# Redesigning a Nanobody Interface on a HigB Family Toxin

The surface covered here is a strand-rich face of a small bacterial protein. Its middle is greasy, with an aromatic ring among aliphatic side chains; a short helical stretch at one edge carries two neighbouring acids, and a loop adds another. The protein is a HigB family toxin of a type II toxin-antitoxin system, a family known for cutting messenger RNA on the ribosome. The binder is a nanobody, a single antibody domain that grips through three loops, CDR1, CDR2 and CDR3. All structures and all outcomes below are computed predictions judged at the interface, not laboratory measurements.

Target sequence: MHIISRKKLLEAAREHGGIDAPLDSWYRTAKSAQWKNLQEVRQTYSYADGVPVGERVFTVFNISGNSFRLVTEIYYDDQTILIRHVLTHAEYDKGGWKK

Starting binder sequence: QVQLVESGGGLVQPGGSLRLSCAASRSSLIYLKSGWYRQAPGKERESVASHFIDGDLIYADSVKGRFTISRDNAKNTVYLQMNSLKPEDTAVYYCTTRALGSPQRSWGQGTQVTVSS

Predicted starting complex, target first:
């Protein structure tokens, strides 16, 4: 799928030590994937979560086990993933990213 | 809803050129993707060219080096410059856009391109 953007993943890796490899692994997997719905995403990332916020749905991935959350928007009919946030577990649970 | 108005289709000889235009009705929207699809008789609709918000461009292999997608932000218009046209480029060409956060794409009505001697 087309990912917008790897730059945001690289910035997060500079800010948070130890997540370079798991984010790069996610990026390579998602770039080569042709996911058509959340069910297909969950075949690879069984704990991926679809979170509705208003009319939008965010797809949230676990990174480094339970330590980080990768918050995305997936446009399946455009085969495009928009990177929104890379958050610590604590930042994610506060819900500020839903604004 | 975004309304898309396509223009520039027509009949052209092999080796000729055409420029398609697609004007969008709402300049205040942020567009994730603008692009062109085509559908030939008896075939499935296929992606031709895409212009993404990050500036990336994607082309179908069959049109690389011959077609160029571009965007004029001031006019809120997407163009497809088609050079070195071949009979296999004959199709209805559809403009499409995805506004950021929109659950659905917007589509134009289509414009016919016919490449024939």

Residues are numbered sequentially along each chain, not by an antibody scheme.

In the starting model, CDR2 covers the target's H2 and I4: the binder's F52 packs against both, I53 and D54 against I4, and D56 against H2. In CDR1, L32 lies on the target's Y75 and T80, while K33 pairs with the acid D78. In CDR3, R98 and R105 form salt bridges with the acidic pair D77 and D78, and the backbone of G101 hydrogen-bonds to Y75. Each design below alters the incumbent, the best binder so far.

## 1. F52A and L100V

Two replacements are made in the starting binder. In CDR2, F52A trims an aromatic ring that packs on the target's H2 and I4. In CDR3, L100V shortens a side chain with only light contact to R56, Y75 and L82.

Applied to this binder, the pair is predicted to be strongly detrimental to binding the target. The model no longer places the binder reliably, so there are no new contacts to read. Losing the large ring of F52 may be a cause, but the pair does not separate the two effects. The starting binder remains the incumbent.

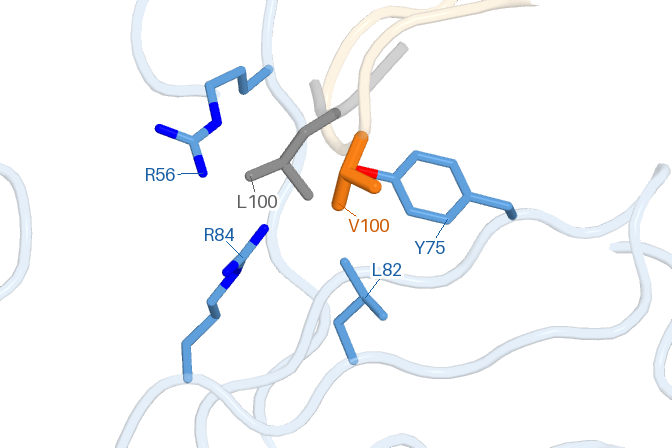
Close-up of L100V, with the old side chain in gray, the new one in orange and the target's R56, Y75, L82 and R84 in blue. Each close-up shows one of several predicted models, with close polar atoms joined by dashes; some don't hold up in repeat predictions, and the text doesn't count them.

## 2. F52P and S102D

F52 is replaced again, now by proline, a compact residue that restricts the backbone. In CDR3, S102D puts a negative charge where a small serine grazes the target's Y75.

The variant behaves, in prediction, as a severely compromised binder. Neither new residue has a dependable position against the target. Proline cannot supply the aromatic surface of F52, which may matter here, though S102D could also contribute. The incumbent stands.

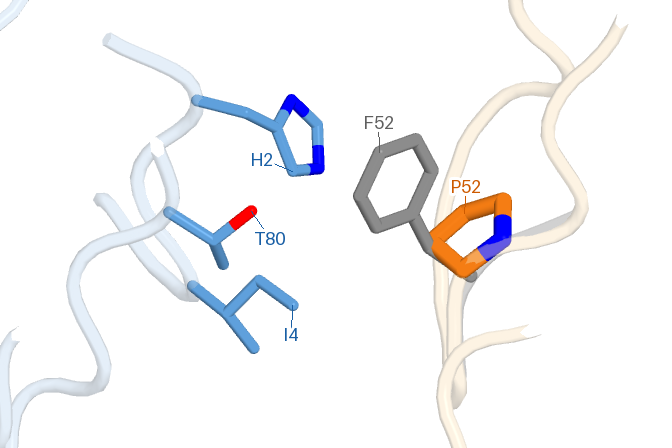
Close-up of F52P laid onto the earlier design's pose, with the target's H2, I4 and T80.

## 3. L32V and P103R

L32V shortens a CDR1 side chain that packs on the target's Y75 and T80. P103R, in CDR3, replaces a proline that has no steady contact with a long, positively charged side chain.

After these replacements, the binder is predicted to bind more tightly. V32 still packs on Y75 but no longer on T80. R103 lightly touches the acidic E55, and the side chain of K33 gains a hydrogen bond to the backbone of D78. Opposite charges at R103 and E55 may help, but the credit cannot yet be divided. This design, with V32 and R103, becomes the incumbent.

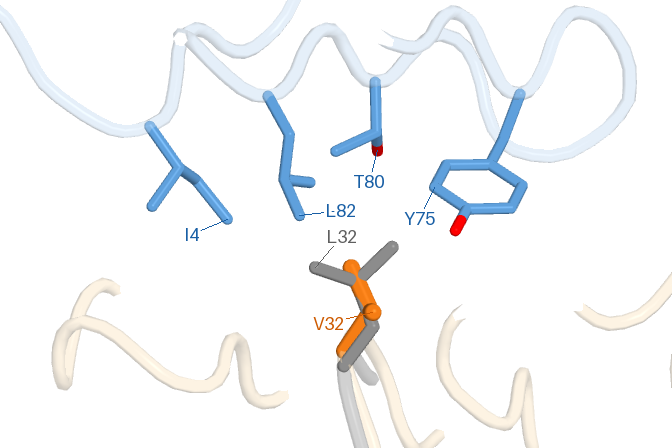
Close-up of L32V, with the target's I4, Y75, T80 and L82.

## 4. V32L

This single replacement restores leucine at position 32 while keeping R103. The outgoing V32 packs on the target's Y75.

V32L is a predicted loss for binding. L32 also packs on Y75, so the listed contacts do not explain the difference. The comparison does show that, with R103 present, the model prefers valine to leucine here. V32 stays in the incumbent.

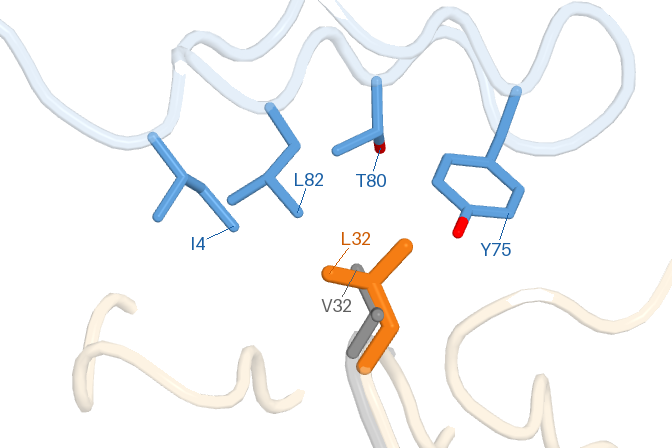
Close-up of V32L, with the target's I4, Y75, T80 and L82.

## 5. D54I and G101F

In CDR2, D54I exchanges an acid that hydrogen-bonds to the target's H2 and packs on I4 for a greasy side chain. In CDR3, G101F adds a bulky ring at a glycine whose backbone hydrogen-bonds to Y75.

In this model, the pair appears to leave the binder much worse at binding the target. No trustworthy arrangement of the two new residues emerges. Isoleucine cannot replace the polar bond to H2, and phenylalanine needs far more room than glycine; either could be responsible. The incumbent is unchanged.

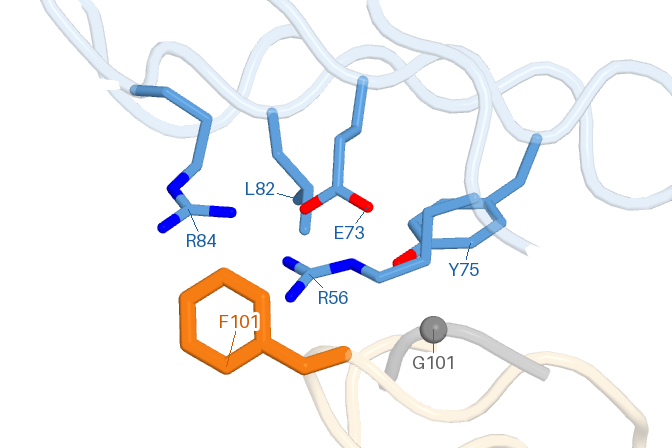
Close-up of G101F, with the target's R56, E73, Y75, L82 and R84.

## 6. V32F

Position 32 in CDR1 now receives an aromatic ring in place of the valine that packs on the target's Y75.

V32F is predicted to leave the hold of the binder on the target, versus the incumbent, much looser. The new ring has no settled place in the model. Phenylalanine is considerably larger than valine, so limited space is a plausible reason. V32 is kept.

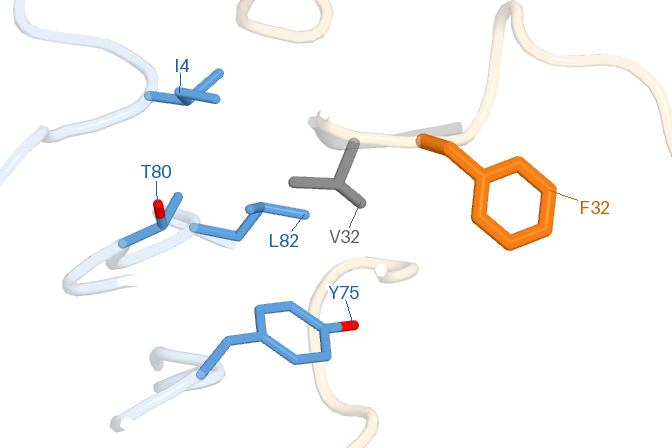
Close-up of V32F laid onto the earlier design's pose, with the target's I4, Y75, T80 and L82.

## 7. L100M and R103Q

Both replacements are in CDR3. L100 makes slight contact with the target's R56, E73, Y75 and L82, and methionine gives it a longer, more flexible side chain. R103 grazes E55, and glutamine removes its charge while keeping it polar.

Applied to this binder, the pair is predicted to be neutral for binding the target. M100 packs on L82, and the side chain of Q103 hydrogen-bonds to the backbone of E55. These contacts may offset the lost charge, though opposing effects could also be hidden in the pair. L100 and R103 remain.

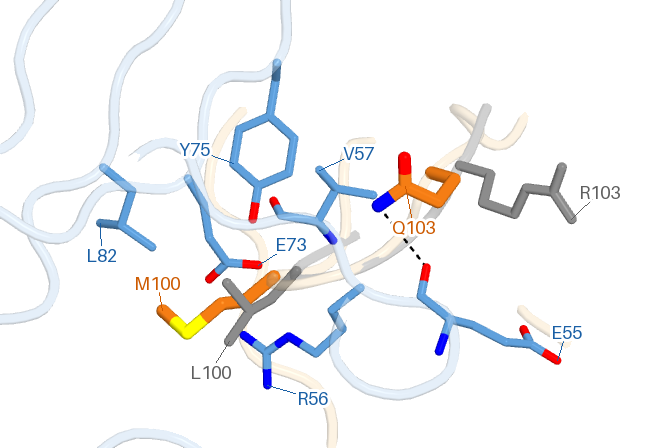
Close-up of L100M and R103Q, with the target's E55, R56, V57, E73, Y75 and L82.

## 8. G101Y and R105W

G101Y places a large aromatic side chain at the CDR3 glycine whose backbone hydrogen-bonds to the target's Y75. R105W, also in CDR3, swaps a positive charge for a bulky ring; R105 packs on D77 and D78 and forms a salt bridge with D78.

The variant behaves, in prediction, as a badly compromised binder. The model commits to no position for either ring. Added bulk at 101 and lost charge at 105 are both possible causes, and this design cannot tell them apart. The incumbent remains.

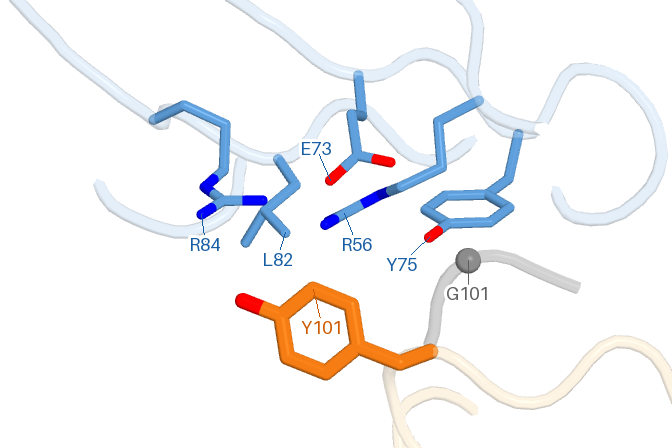
Close-up of G101Y, with the target's R56, E73, Y75, L82 and R84.

## 9. R105N

Now R105 is replaced alone. Asparagine removes the charge that pairs with the target's D78 but keeps a shorter, polar side chain.

After R105N, the binder is predicted to bind as before. N105 hydrogen-bonds to D78, while K33 loses its hydrogen bond to that residue's backbone. The new polar contact may partly stand in for the salt bridge. With no predicted gain, R105 is retained.

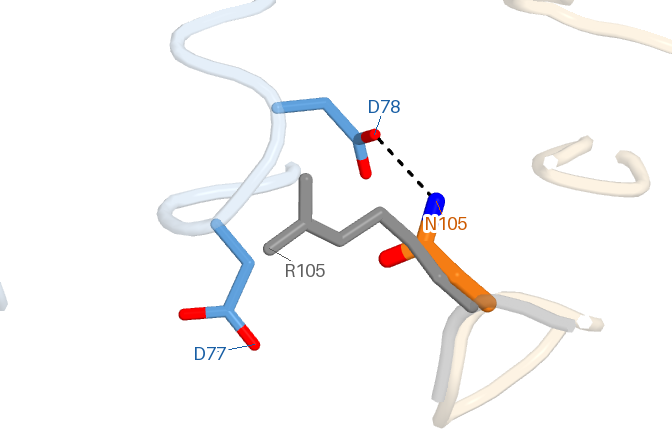
Close-up of R105N, with the target's D77 and D78.

## 10. A99T

A99, in CDR3, only brushes the target's Y75. Threonine adds a little size and a hydroxyl group.

A99T is predicted to be binding-neutral. T99 touches Y75 as lightly as alanine did, which fits a position with little influence on the interface. The incumbent keeps A99.

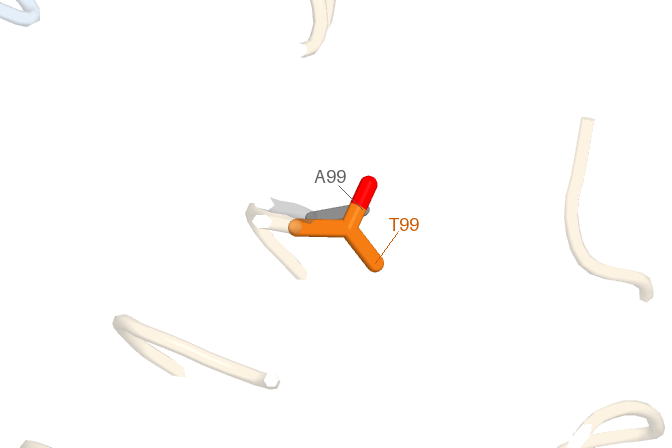
Close-up of A99T, where no target residue is close enough to be drawn.

## 11. F52S

F52 is tested by itself, with a small, polar serine replacing the ring that packs on the target's H2 and I4.

In this model, F52S appears to leave the binder far worse at binding the target. The interface is no longer predicted with confidence. Because nothing else changes, the loss belongs to this position, and serine's lack of a broad nonpolar surface is the likely reason. F52 stays.

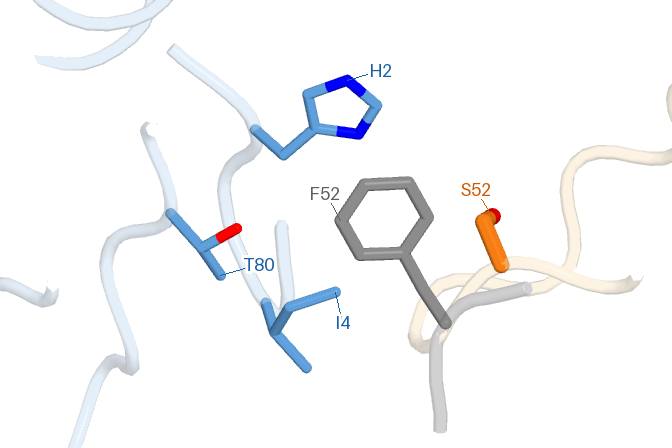
Close-up of F52S, with the target's H2, I4 and T80.

## 12. V32E and F52P

V32E puts a negative charge in CDR1 where valine packs on the target's Y75. F52P repeats an earlier CDR2 replacement, removing the ring from H2 and I4, this time in the current incumbent.

The pair is predicted to leave the hold of the binder on the target, versus the incumbent, much looser. Neither residue can be placed securely. A charge suits a greasy contact poorly, and proline again lacks the ring, but their shares are unknown. Both original residues are kept.

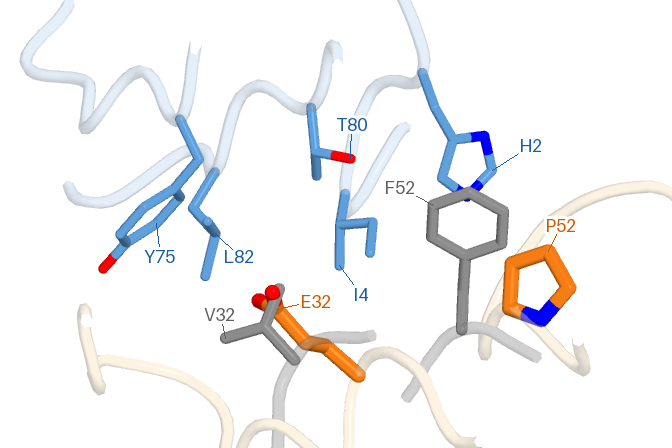
Close-up of V32E and F52P, with the target's H2, I4, Y75, T80 and L82.

## 13. R98A

R98, in CDR3, packs on the target's Y75 and D78 and forms a salt bridge with D78. Alanine removes both its length and its charge.

Applied to this binder, R98A is predicted to be severely detrimental to binding the target. The modelled pose becomes unreliable. As a single replacement, it ties the loss to R98, probably because alanine can neither reach nor balance the acid. R98 remains.

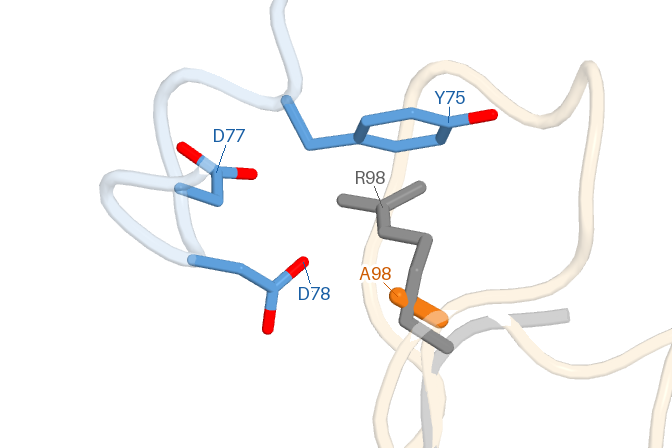
Close-up of R98A, with the target's Y75, D77 and D78.

## 14. K33R and G101S

K33R keeps a positive charge in CDR1, where lysine packs on the target's D78 and hydrogen-bonds to its backbone. G101S adds a small polar side chain at the CDR3 residue whose backbone bonds to Y75.

The variant behaves, in prediction, as a compromised binder, though not a drastically weakened one. R33 forms a salt bridge with D78, while S101 keeps the backbone bond to Y75, packs on R56 and hydrogen-bonds to R56 and E73. The contacts look richer and do not explain the decline. K33 and G101 stay.

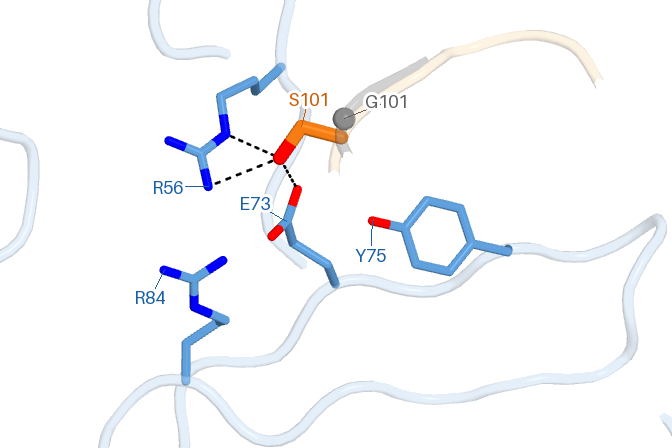
Close-up of G101S, with the target's R56, E73, Y75 and R84.

## 15. F52L and R98L

F52L keeps a greasy side chain over the target's H2 and I4 but removes the ring. R98L replaces the charged partner of D78 with a nonpolar residue.

After this pair, the binder is predicted to bind far more loosely. No firm pose remains from which to read contacts. The missing charge at 98 is a likely contributor, given R98A, but the effect of leucine at 52 is not isolated. The incumbent holds.

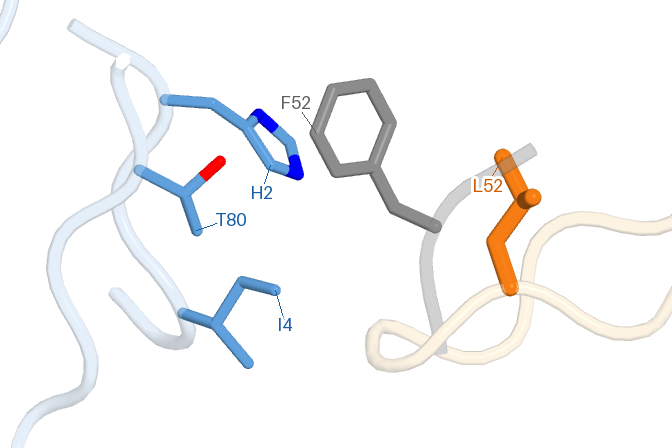
Close-up of F52L, with the target's H2, I4 and T80.

## 16. R98H

Histidine now replaces R98 alone. It is polar and aromatic, but shorter than arginine and mostly uncharged at neutral pH.

R98H is a large predicted loss for binding. H98 still packs on the target's Y75 and D78 and hydrogen-bonds to D78, but the salt bridge is gone, as is the bond between the binder's D54 and H2. Loss of the full positive charge is a reasonable explanation. R98 is kept.

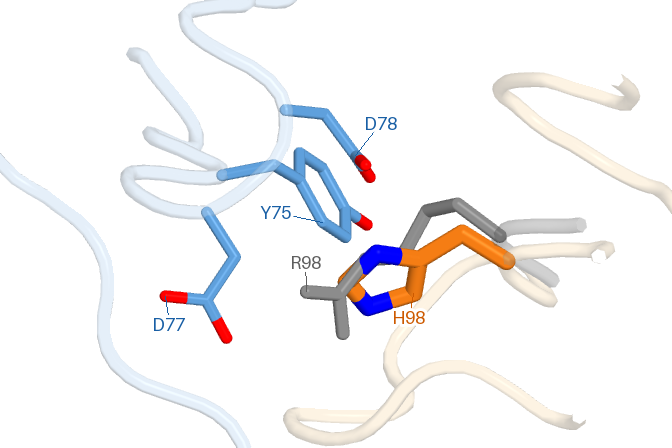
Close-up of R98H, with the target's Y75, D77 and D78.

## 17. R98W

At the same CDR3 position, tryptophan offers a large aromatic surface in place of the arginine that packs on Y75 and pairs with D78.

In this model, R98W appears to leave the binder far worse at binding the target. The tryptophan finds no convincing position. Its ring might suit Y75, but it cannot supply the charge that D78 attracts. The incumbent is unchanged.

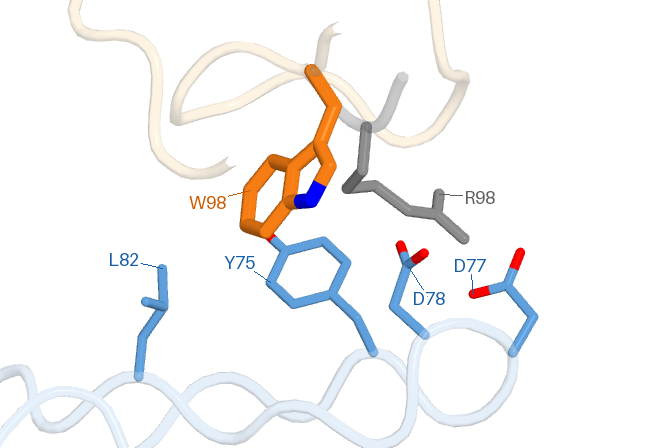
Close-up of R98W, with the target's Y75, D77, D78 and L82.

## 18. G101E

G101 is replaced alone, by a longer, negatively charged residue. The glycine's backbone hydrogen-bonds to the target's Y75.

G101E is predicted to leave the hold of the binder on the target, versus the incumbent, much looser. The backbone of E101 bonds to R56 instead of Y75. R103 shifts onto R56, K33 loses its bond to the backbone of D78, and R105 no longer packs on that acid, although I58 gains contact with H2. Bringing the like charges of R103 and R56 together probably hurts. G101 stays.

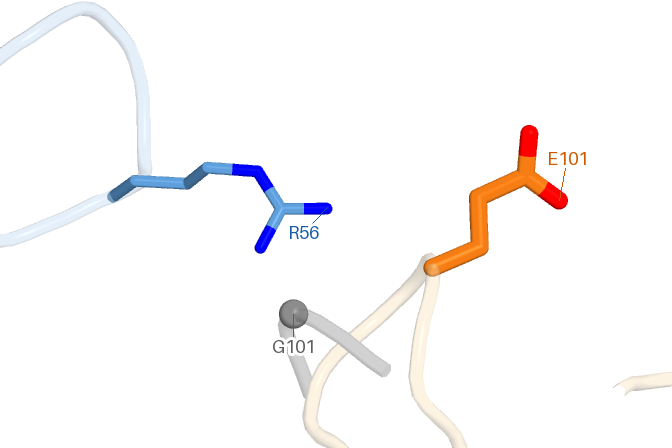
Close-up of G101E, with the old binder laid onto the new pose and the target's R56 shown.

## 19. I53L

I53, in CDR2, packs on the target's I4. Leucine has the same number of carbons but branches one position farther along the side chain.

Applied to this binder, I53L is predicted to be beneficial for binding the target. L53 also packs on I4, so the contact list does not reveal the source of the gain; a slightly better fit between two greasy side chains is possible. The replacement is carried forward.

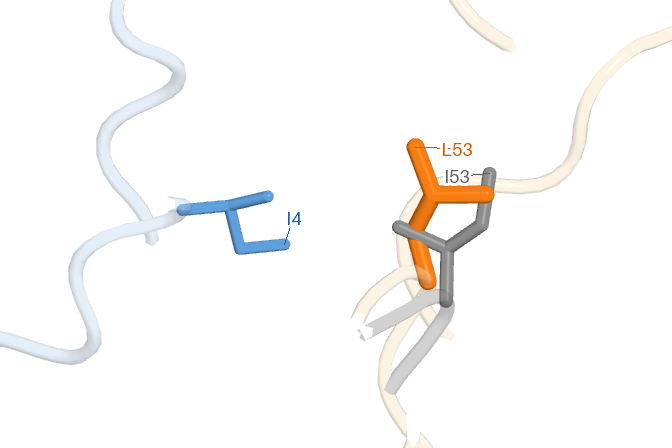
Close-up of I53L, with the target's I4.

## The final design

The best design overall combines L32V, P103R and I53L. It is predicted to bind far better than the starting binder, with moderate confidence in its interface. F52, L53 and D54 cover I4, R98 and R105 pair with D78, and the side chain of R103 hydrogen-bonds to the backbone of E55.

Final binder sequence: QVQLVESGGGLVQPGGSLRLSCAASRSSLIYVKSGWYRQAPGKERESVASHFLDGDLIYADSVKGRFTISRDNAKNTVYLQMNSLKPEDTAVYYCTTRALGSRQRSWGQGTQVTVSS

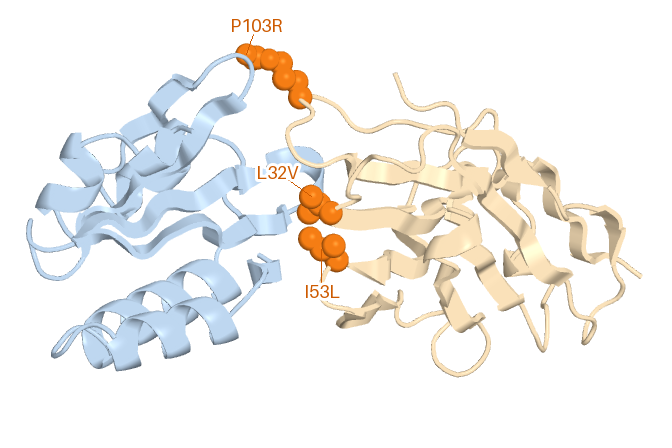
The whole final complex, with the target in pale blue, the binder in pale orange and the side chains that differ from the start as orange spheres.

## What this target wants from a binder

The predictions favor a greasy CDR2 contact over the target's H2 and I4. Position 52 wants its phenylalanine: serine alone fails badly, and alanine, proline and leucine fail in pairs. At 53, leucine is preferred to isoleucine. Keeping D54 is prudent, since it bonds to H2, but its only replacement was tested together with a change at 101.

Against the acidic edge, position 98 wants arginine. Alanine, histidine and tryptophan each cause a large predicted loss, so neither polarity nor aromatic surface makes up for the full charge. Position 105 is more forgiving, accepting asparagine, while tryptophan there remains unresolved. K33 also faces D78, and arginine has not been tested there alone.

Near Y75, position 32 favors compact, nonpolar valine over leucine and, more strongly, over phenylalanine. Position 101 is best left as glycine: glutamate alone is harmful, and serine, phenylalanine and tyrosine appear only in losing pairs. At 103, arginine belongs to a winning pair, but its own share is unproven, and glutamine looks tolerable alongside L100M. Position 99 appears to matter little.

In short, the predictions favor keeping the ring at 52 and the charge at 98, fitting small greasy side chains closely at 32 and 53, and avoiding bulk or negative charge at 101.